Nanobody recognition of the nitrite reductase (NADH) small subunit: reading an interface through its mutations

The target is the small subunit of nitrite reductase (NADH), an enzyme that reduces nitrite to ammonia; the chain shown may be one domain of it. The binder is a nanobody, a single antibody domain that reaches its target mainly through three loops, CDR1, CDR2 and CDR3. The structures are computed models, and the effects on binding are predictions made by scoring those modelled interfaces, not measurements. Both chains are numbered sequentially as shown, without an antibody numbering scheme.

Target sequence: MENNWIAIGHIDDIPLRGARCVKTPQGKIAVFRTAENEVFAIEDHCPHKGGPLSQGIVHGKAVTCPLHNWVISLESGKALGADEGAVATIDIRNEAGALSIRLTHQMMAAAE
Starting design: QVQLVESGGGLVQPGGSLRLSCAASGFTVSEYWFNWYRQVPGQGLEWVTSISKDGRLRYADSVKGRFTVSRDNPKSTVSLQMNSLKPEDTGVYYCMAINLGYDSVLHWGQGTQVTVSS

Here is the predicted structure of the unmutated complex.
């Protein structure tokens, strides 16, 4: 029921073809910026052995995990090609460069 | 140690005003985006307003024209002036700070209660 939009910063805070993380008690969320200034947010935990997707190679709308080269769609969170697995996607808004992500109450309340 | 502390809440009649303050310590306040949220019993957190590190202001439609957010970086505070208060504004108000380029942690205060009732 409760999905809360959290203002996290500006798109300029994220390197082109790179990512920044938002740390929550439930884990890290990787916020990616593509070469075309599109933004995507996904769980920073590769389906294969938990590699940090935020440190991966961004190409198009995908990221290649640094540990075992799984390619994960930034739009869907799903592994591409012959690989199987997915990470959660988090809704993200870009309003004239101002970025917001939608977190659950539990993800925010554990900040205590 | 990073800390945010809200103050200024209380009981007020409809049409009244309150000024909330968020006192920050343990980080360079000028580099952070600040947000105010409120939580009504039985509902989730509702975004109220944001102020960027550069002073850009954003407001939820439900408070636009009535609430004003401001920051005072030398005093390490962010303030929320709430005018023309309505019973619907009742809730616990939280400030939150984040800097994506630095520590990437959501820093939350403990909240301050605002009650608007006749």
């Amino acid at each position: 029921m409760e999905n809360n939009w959290i203002a996290i910063g500006h798109i300029d805070d994220i390197p082109l073809r790179g990512a920044r993380c938002v740390k929550t008690p439930q884990g890290k969320i990787a916020v990616f910026r593509t070469a075309e200034n599109e933004v995507f947010a996904i769980e920073d935990h590769c389906p294969h052995k938990g590699g940090p997707l935020s440190q991966g190679i961004v190409h198009g709308k995908a990221v290649t995990c640094p540990l075992h080269n799984w390619v994960i769609s930034l739009e869907s969170g799903k592994a591409l090609g012959a690989d199987e697995g997915a990470v959660a996607t988090i809704d993200i808004r870009n309003e004239a460069g101002a970025l917001s992500i939608r977190l659950t109450h539990q993800m925010m309340a554990a900040a205590e | 140690q990073v800390q945010l502390v809200e103050s200024g809440g209380g009981l007020v009649q409809p049409g009244g005003s309150l000024r909330l303050s968020c006192a920050a310590s343990g980080f360079t306040v000028s580099e952070y985006w600040f947000n105010w949220y409120r939580q009504v019993p039985g509902q989730g957190l509702e975004w109220v307003t944001s102020i960027s590190k550069d002073g850009r202001l954003r407001y939820a439609d439900s408070v636009k024209g009535r609430f004003t957010v401001s920051r005072d970086n030398p005093k390490s505070t962010v303030s929320l002036q709430m005018n023309s208060l309505k019973p619907e504004d009742t809730g616990v108000y939280y400030c939150m700070a984040i800097n994506l380029g630095y520590d990437s942690v959501l820093h939350w205060g403990q909240g301050t209660q605002v009650t608007v009732s006749s």

The site on the target is built largely from strands. One runs through Ile6, Ala7, Ile8 and Gly9, another through Arg20, Cys21, Val22 and Lys23. Asp13 and Met108 lie in helices nearby. The surface is therefore mostly apolar, with exposed strand backbone and a few charges at its margins.

In the starting model, CDR3 of the binder covers much of this surface. Its Ile98, Leu100 and Leu106 supply apolar contacts, while Ser104 hydrogen-bonds along the Cys21 to Lys23 strand. Trp33 and Asn35 in CDR1 sit over the other strand, and framework residues Tyr37, Leu45 and Trp108 complete the contact. In each trial below, mutations are made in the current template, which is the best design so far, and the result is compared with that template.

1. This variant carries p.Leu100Asp and p.Leu106Asn, both in CDR3. In the template, Leu100 lies against the target's Ile8, Asp13 and Arg20, and Leu106 covers the target's Val22. Predicted binding is greatly reduced, and the template stays. The modelling gives no dependable placement for the variant, so new contacts cannot be read. A likely reason is that two apolar side chains give way to a charged one and a polar one on a largely apolar surface; the shares of the two mutations cannot be separated.

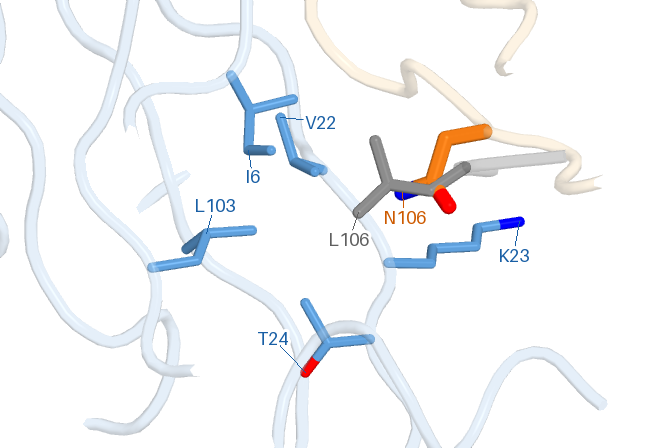
Close-up of p.Leu106Asn laid onto the earlier design's pose, with the old side chain gray, the new one orange and target residues, including Val22 and Lys23, blue. Here and below, any dashes link polar atoms that lie close in one sampled model; some don't hold up in repeat predictions, and the text doesn't count them.

2. The mutations are p.Ser50Gly in CDR2 and p.Leu106Arg in CDR3. Ser50 makes only light contact with the target's Ala7, whereas Leu106 covers the target's Val22. The variant comes out behind in the prediction, so the template is unchanged. Again the modelled pose is too uncertain to yield contacts. Arginine is long and charged, which probably suits apolar Val22 poorly, although the loss of Ser50 may also contribute.

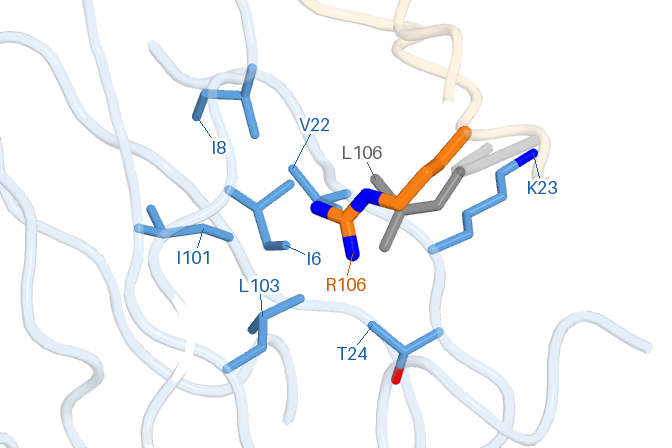
Close-up of p.Leu106Arg laid onto the earlier design's pose, with the target's Ile6, Val22 and Lys23 among the residues drawn.

3. Here p.Arg58Lys in CDR2 is combined with p.Leu100Val in CDR3. Arg58 lightly touches the target's Glu95 and Ala98; Leu100 has its broader contact with the target's Ile8, Asp13 and Arg20. The calculation strongly disfavors the pair, and neither mutation is kept. No trustworthy pose emerges. Valine stays apolar but is smaller than leucine, so it may fill the space less well. Arg58 keeps its positive charge as lysine, yet its part in the result remains open.

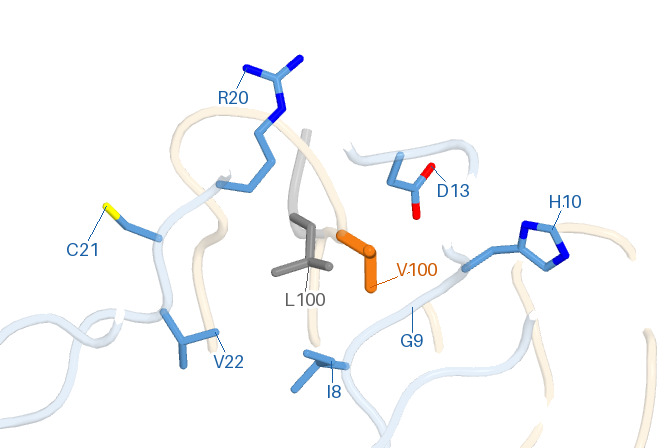
Close-up of p.Leu100Val laid onto the earlier design's pose, with the target's Ile8, Asp13 and Arg20 among the residues drawn.

4. This variant joins p.Trp33Ser in CDR1 to p.Leu100Trp in CDR3, in effect moving a large aromatic ring from one loop to the other. Trp33 rests on the target's Gly9 and His10, and Leu100 on the target's Ile8, Asp13 and Arg20. Predicted binding is reduced, and the template stands. The new arrangement is not modelled with confidence. Serine is too small to replace the tryptophan's contact, and the bulkier residue at 100 apparently does not make up for it.

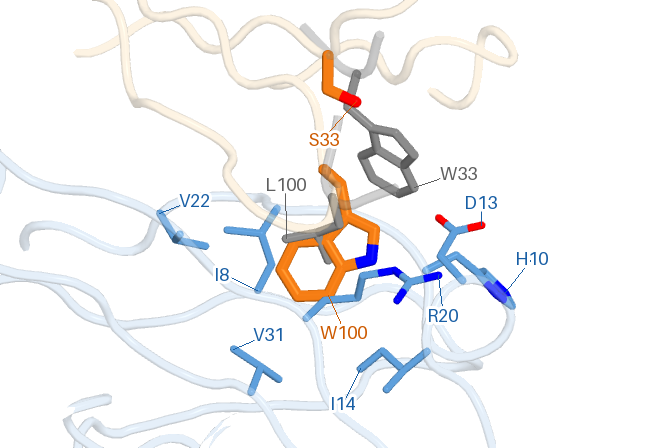
Close-up of p.Trp33Ser and p.Leu100Trp, with the target's Ile8, His10, Asp13 and Arg20 among the residues drawn.

5. A single mutation, p.Leu106Ser, is tested in CDR3. The leucine it replaces lies over the target's Val22. This variant is disfavored by the calculation, and Leu106 is retained. Its pose is unreliable, so no serine contact can be described. Because nothing else changes, the predicted loss belongs to this position alone. The probable cause is that serine is small and polar, and so gives up most of leucine's apolar contact.

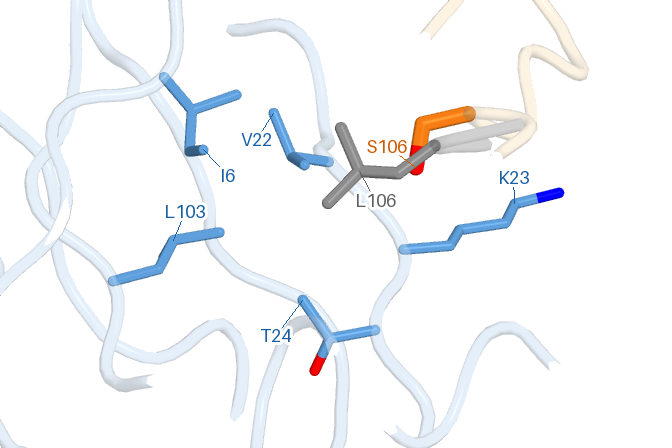
Close-up of p.Leu106Ser laid onto the earlier design's pose, with the target's Ile6, Val22 and Lys23 among the residues drawn.

6. Two neighbors in CDR3 change, p.Ser104Thr and p.Val105Ile. The Ser104 side chain hydrogen-bonds to the backbone of the target's Cys21 and touches Cys21 and Val22, while its backbone pairs with that of Lys23. Val105 lies on the target's Lys23. The double variant falls behind the template in predicted binding and is set aside. With no dependable pose, the contacts offer no explanation. Both new side chains are slightly larger, so crowding beside the strand is possible, but the mutations are not separated.

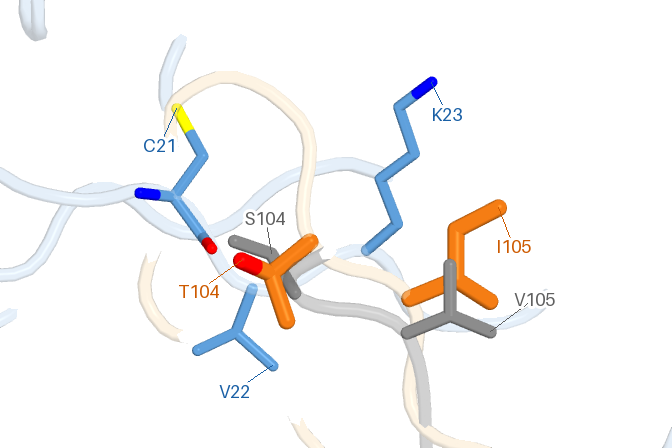
Close-up of p.Ser104Thr and p.Val105Ile, with the target's Cys21, Val22 and Lys23 drawn.

7. The mutations are p.Leu100Ile and p.Asp103Thr in CDR3. Leu100 keeps its contact with the target's Ile8, Asp13 and Arg20, and Asp103 comes only lightly near the target's Lys23. Predicted binding drops by a large margin, leaving the template as it was. The model does not settle on a reliable pose. Isoleucine matches leucine in size and polarity but not in shape, while threonine removes a negative charge near a lysine. Either change could matter, and this trial cannot say which.

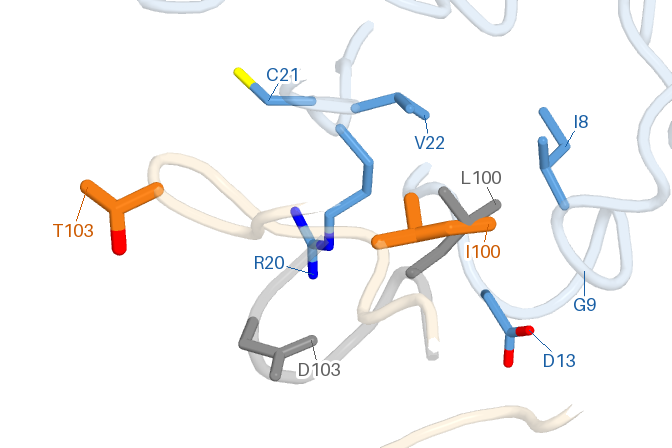
Close-up of p.Leu100Ile and p.Asp103Thr, with the target's Ile8, Asp13 and Arg20 among the residues drawn.

8. One mutation is made, p.Gly101Ile, in the middle of CDR3. Gly101 has no side chain to offer and only grazes the target's Arg20. The variant comes out ahead in the prediction and becomes the new template, so Ile101 is carried forward. Ile101 now rests on the target's Asp13 and Arg20. The added apolar surface probably covers the carbon-rich parts of these two side chains, and since the mutation stands alone, the predicted gain can be assigned to it.

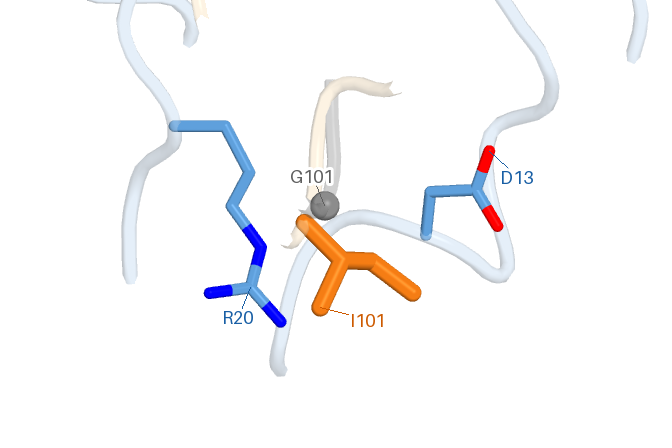
Close-up of p.Gly101Ile, with the target's Asp13 and Arg20 drawn.

9. On the template with Ile101, p.Asn35His in CDR1 is paired with p.Leu100Arg in CDR3. Asn35 now makes only slight contact with the target's Ala7; Leu100 still lies on the target's Ile8, Asp13 and Arg20. The calculation disfavors this variant heavily, and the template remains. No pose can be trusted. Arginine brings a positive charge close to the target's Arg20, a plausible source of repulsion, though the histidine may share the blame.

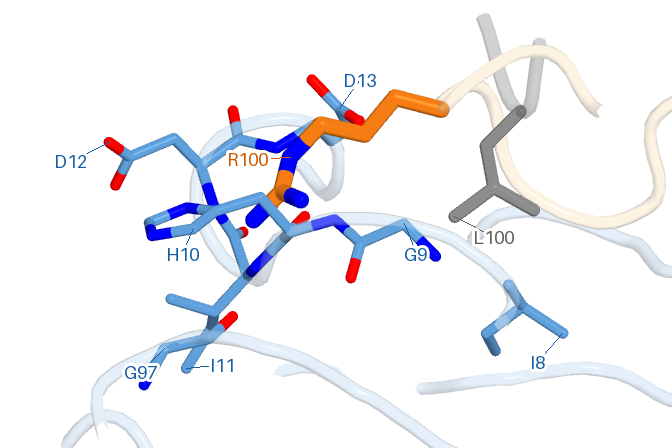
Close-up of p.Leu100Arg laid onto the earlier design's pose, with the target's Ile8, Gly9, His10 and Asp13 among the residues drawn.

10. This variant combines p.Trp33Leu in CDR1 with p.Ser104Gly in CDR3. Trp33 rests on the target's Gly9. Ser104 hydrogen-bonds through its side chain to the backbone of the target's Cys21, touches Cys21, Val22 and Lys23, and pairs backbone to backbone with Lys23. Predicted binding is improved by a large margin, and both mutations enter the template. Leu33 now lies on the target's Ala7 and Ile8, and Gly104 keeps the backbone pairing with Lys23, while Leu106 loses its contact with the target's Ile6. A smaller apolar residue may suit the Ala7 and Ile8 patch better, but the two mutations share the credit.

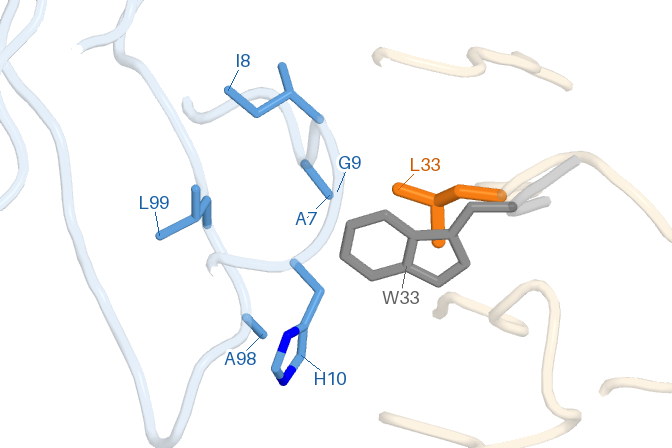
Close-up of p.Trp33Leu, with the target's Ala7, Ile8 and Gly9 among the residues drawn.

11. The mutations are p.Leu100His and p.Val105Leu, both in CDR3. Leu100 touches the target's Ile8, Asp13 and Arg20; Val105 lies on the target's Lys23. The variant lands far behind in the prediction, and the template is kept. Its modelled pose is not dependable. Histidine is more polar than leucine and probably a poorer match for Ile8, but the effect of Leu105 is not isolated.

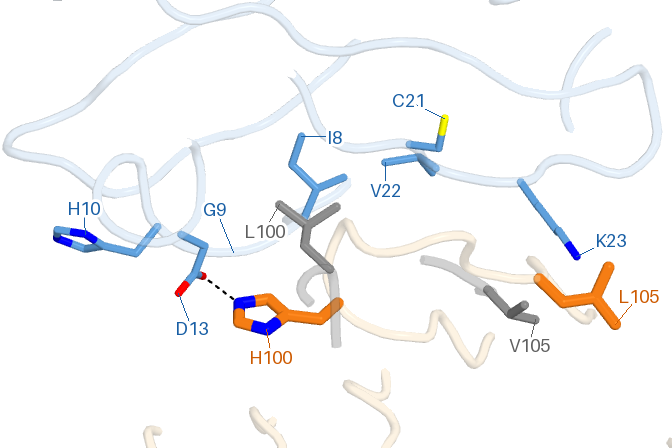
Close-up of p.Leu100His and p.Val105Leu, with the target's Ile8, Asp13, Arg20's neighbor Cys21 and Lys23 among the residues drawn.

12. Here p.Leu100Trp is combined with p.Gly104Leu in CDR3. Leu100 has its usual contact with the target's Ile8, Asp13 and Arg20, and Gly104 pairs through its backbone with the target's Lys23. Predicted binding is greatly reduced, and neither mutation is adopted. This time the contacts can be read. Trp100 spreads over more target residues, among them Ile14, Val22 and Val31, and hydrogen-bonds to Asp13; Leu104 keeps the backbone pairing and adds contact with Cys21 and Lys23. However, the binder's Lys53 loses its salt bridge with the target's Asp13, which may be part of the cost. More contact does not guarantee a better prediction.

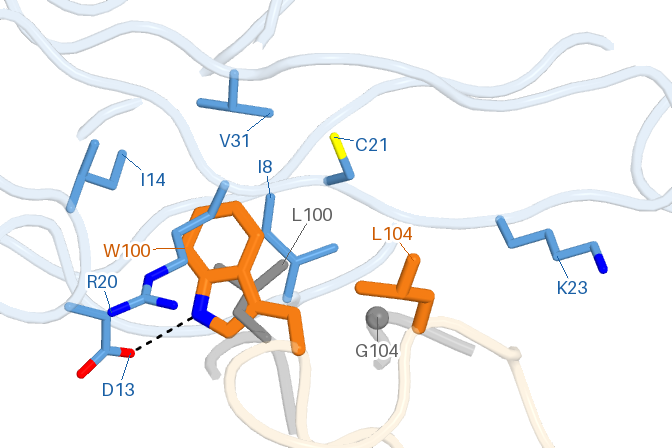
Close-up of p.Leu100Trp and p.Gly104Leu, with the target's Asp13, Arg20, Cys21 and Lys23 among the residues drawn.

13. The variant carries p.Ile98Leu and p.Val105Trp in CDR3. Ile98 lies against the target's Ile8, and Val105 against the target's Lys23. It is disfavored by the calculation, so the template is unchanged. Leu98 still meets Ile8, and Trp105 reaches beyond Lys23 to the target's Thr24 and Pro25. Asn35 and Leu106 even gain hydrogen bonds with the target. The contacts therefore do not explain the predicted loss.

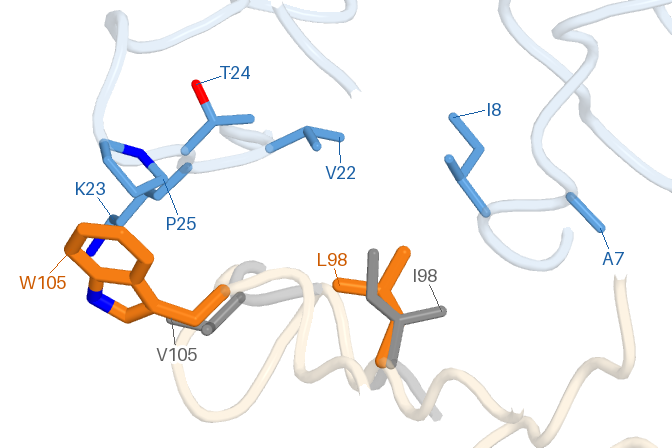
Close-up of p.Ile98Leu and p.Val105Trp, with the target's Ile8, Lys23, Thr24 and Pro25 among the residues drawn.

14. Two more CDR3 positions change, p.Tyr102Lys and p.Val105Thr. Tyr102 has no steady contact with the target, and Val105 rests on the target's Lys23. Predicted binding is essentially unchanged, and the template stays as it is. Lys102 also makes no steady contact, while Thr105 touches Lys23 only lightly. The simplest inference is that neither side chain contributes much here, though opposite small effects could also cancel.

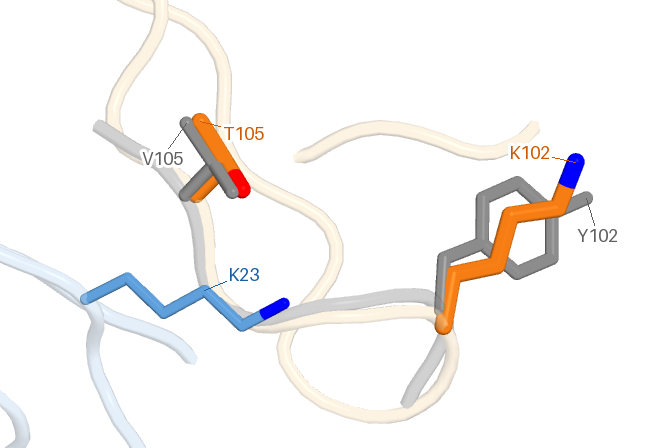
Close-up of p.Tyr102Lys and p.Val105Thr, with the target's Lys23 drawn.

15. A lone mutation, p.Asn35Arg, is placed in CDR1. Asn35 is only in slight contact with the target's Ala7. The variant comes out far behind in the prediction, and Asn35 is retained. No reliable pose results. Arginine is much larger than asparagine and carries a charge, so it probably cannot be accommodated beside small, apolar Ala7. A residue with little contact of its own can still sit where bulk is unwelcome.

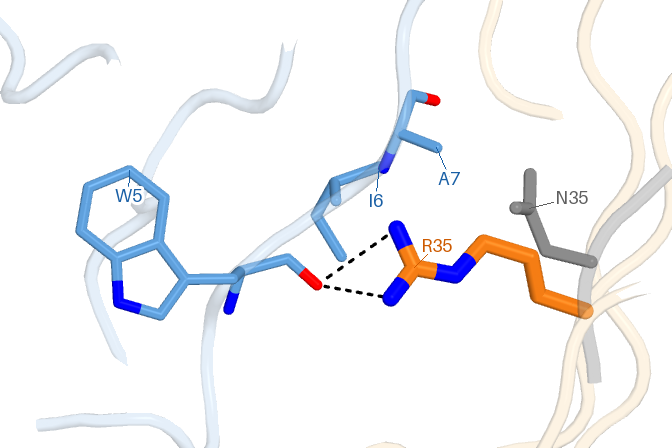
Close-up of p.Asn35Arg laid out with the target's Trp5, Ile6 and Ala7.

16. The mutations are p.Phe34Met in CDR1 and p.Val105Ile in CDR3. Phe34 has no steady contact with the target; Val105 lies on the target's Lys23. The pair is favored by the calculation, and both mutations join the template. Met34 still makes no steady contact, and Ile105 rests on Lys23 just as valine did. The listed contacts thus do not account for the predicted gain, and the two mutations are not separated.

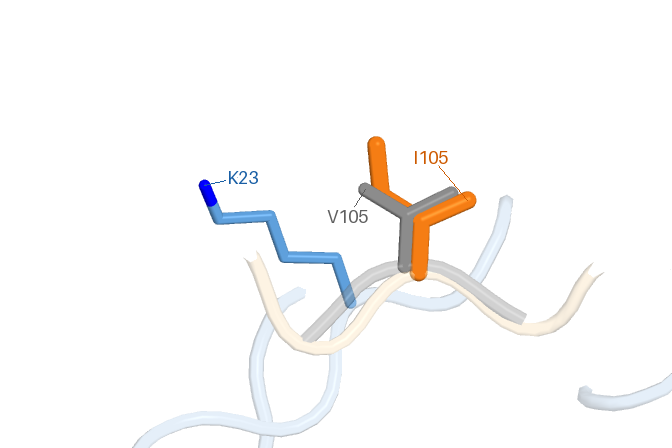
Close-up of p.Val105Ile, with the target's Lys23 drawn.

17. In CDR3, p.Ile98Trp is joined to p.Ile105Tyr. Ile98 lies on the target's Ile8, and Ile105 on the target's Lys23. Predicted binding falls sharply, and the template is kept. The pose is too uncertain to interpret. Both replacements are bulky aromatics, and the space around one or both positions may be too limited for them.

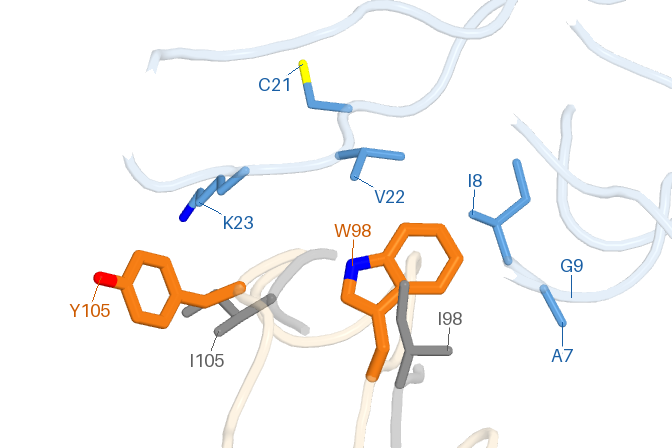
Close-up of p.Ile98Trp and p.Ile105Tyr, with the target's Ile8, Val22 and Lys23 among the residues drawn.

18. This variant pairs p.Leu33Ile in CDR1 with p.Ile98Lys in CDR3. Leu33 rests on the target's Ala7 and Ile8, and Ile98 also meets Ile8. The calculation places the variant far behind, and the template does not change. No dependable pose is available. A charged lysine facing apolar Ile8 is the more obvious liability, but a contribution from Ile33 cannot be excluded.

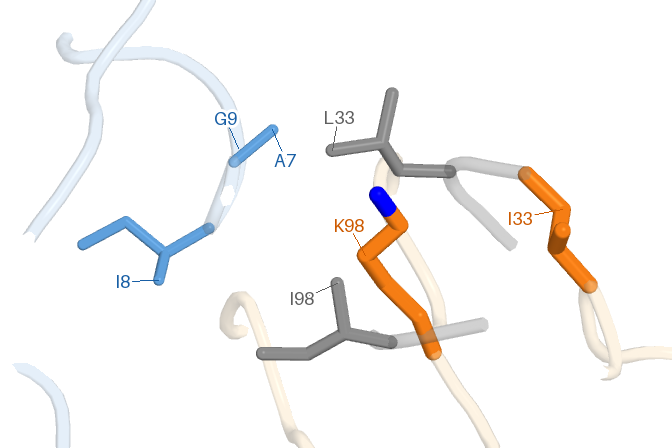
Close-up of p.Leu33Ile and p.Ile98Lys, with the target's Ala7, Ile8 and Gly9 drawn.

The overall best is the template from trial 16, which carries p.Trp33Leu, p.Phe34Met, p.Gly101Ile, p.Ser104Gly and p.Val105Ile. Its predicted binding is far better than that of the starting design.

Final design: QVQLVESGGGLVQPGGSLRLSCAASGFTVSEYLMNWYRQVPGQGLEWVTSISKDGRLRYADSVKGRFTVSRDNPKSTVSLQMNSLKPEDTGVYYCMAINLIYDGILHWGQGTQVTVSS

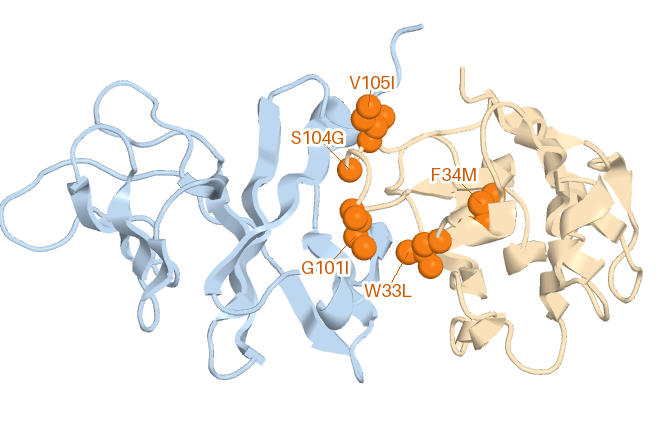
The whole final complex, with the target pale blue, the binder pale orange and the side chains that differ from the start shown as orange spheres.

What does this target want from a binder? The predictions favor an apolar center. Leucine at binder position 100 was never bettered, whether by charged, polar, smaller or larger residues, although each was tried alongside another mutation. Leucine at 106 is also favored: serine alone lowers the prediction, and asparagine and arginine fail in pairs. Isoleucine at 98 suits the target's Ile8, and isoleucine at 101, the clearest single gain, covers Asp13 and Arg20.

Around this center, the predictions favor leucine at 33 over Ala7 and Ile8, and glycine at 104, where the backbone pairing with Lys23 survives without a side chain; these two arrived together, so their shares are unknown. Position 105 is more tolerant, since threonine changes little and isoleucine appears in the best design, but its larger replacements accompany losses. Asparagine at 35 is best left alone, as arginine there is costly by itself.

Some contacts were never tested by mutation: Tyr37 hydrogen-bonding to the backbone of the target's Trp5 and Ala7, Leu45 near Asn4 and Met108, and Lys53 in a salt bridge with Asp13. Keeping them is prudent, not proven. What the predictions advise against is charge or strong polarity at the apolar center, bulk beside Ala7, and trust in contact number alone.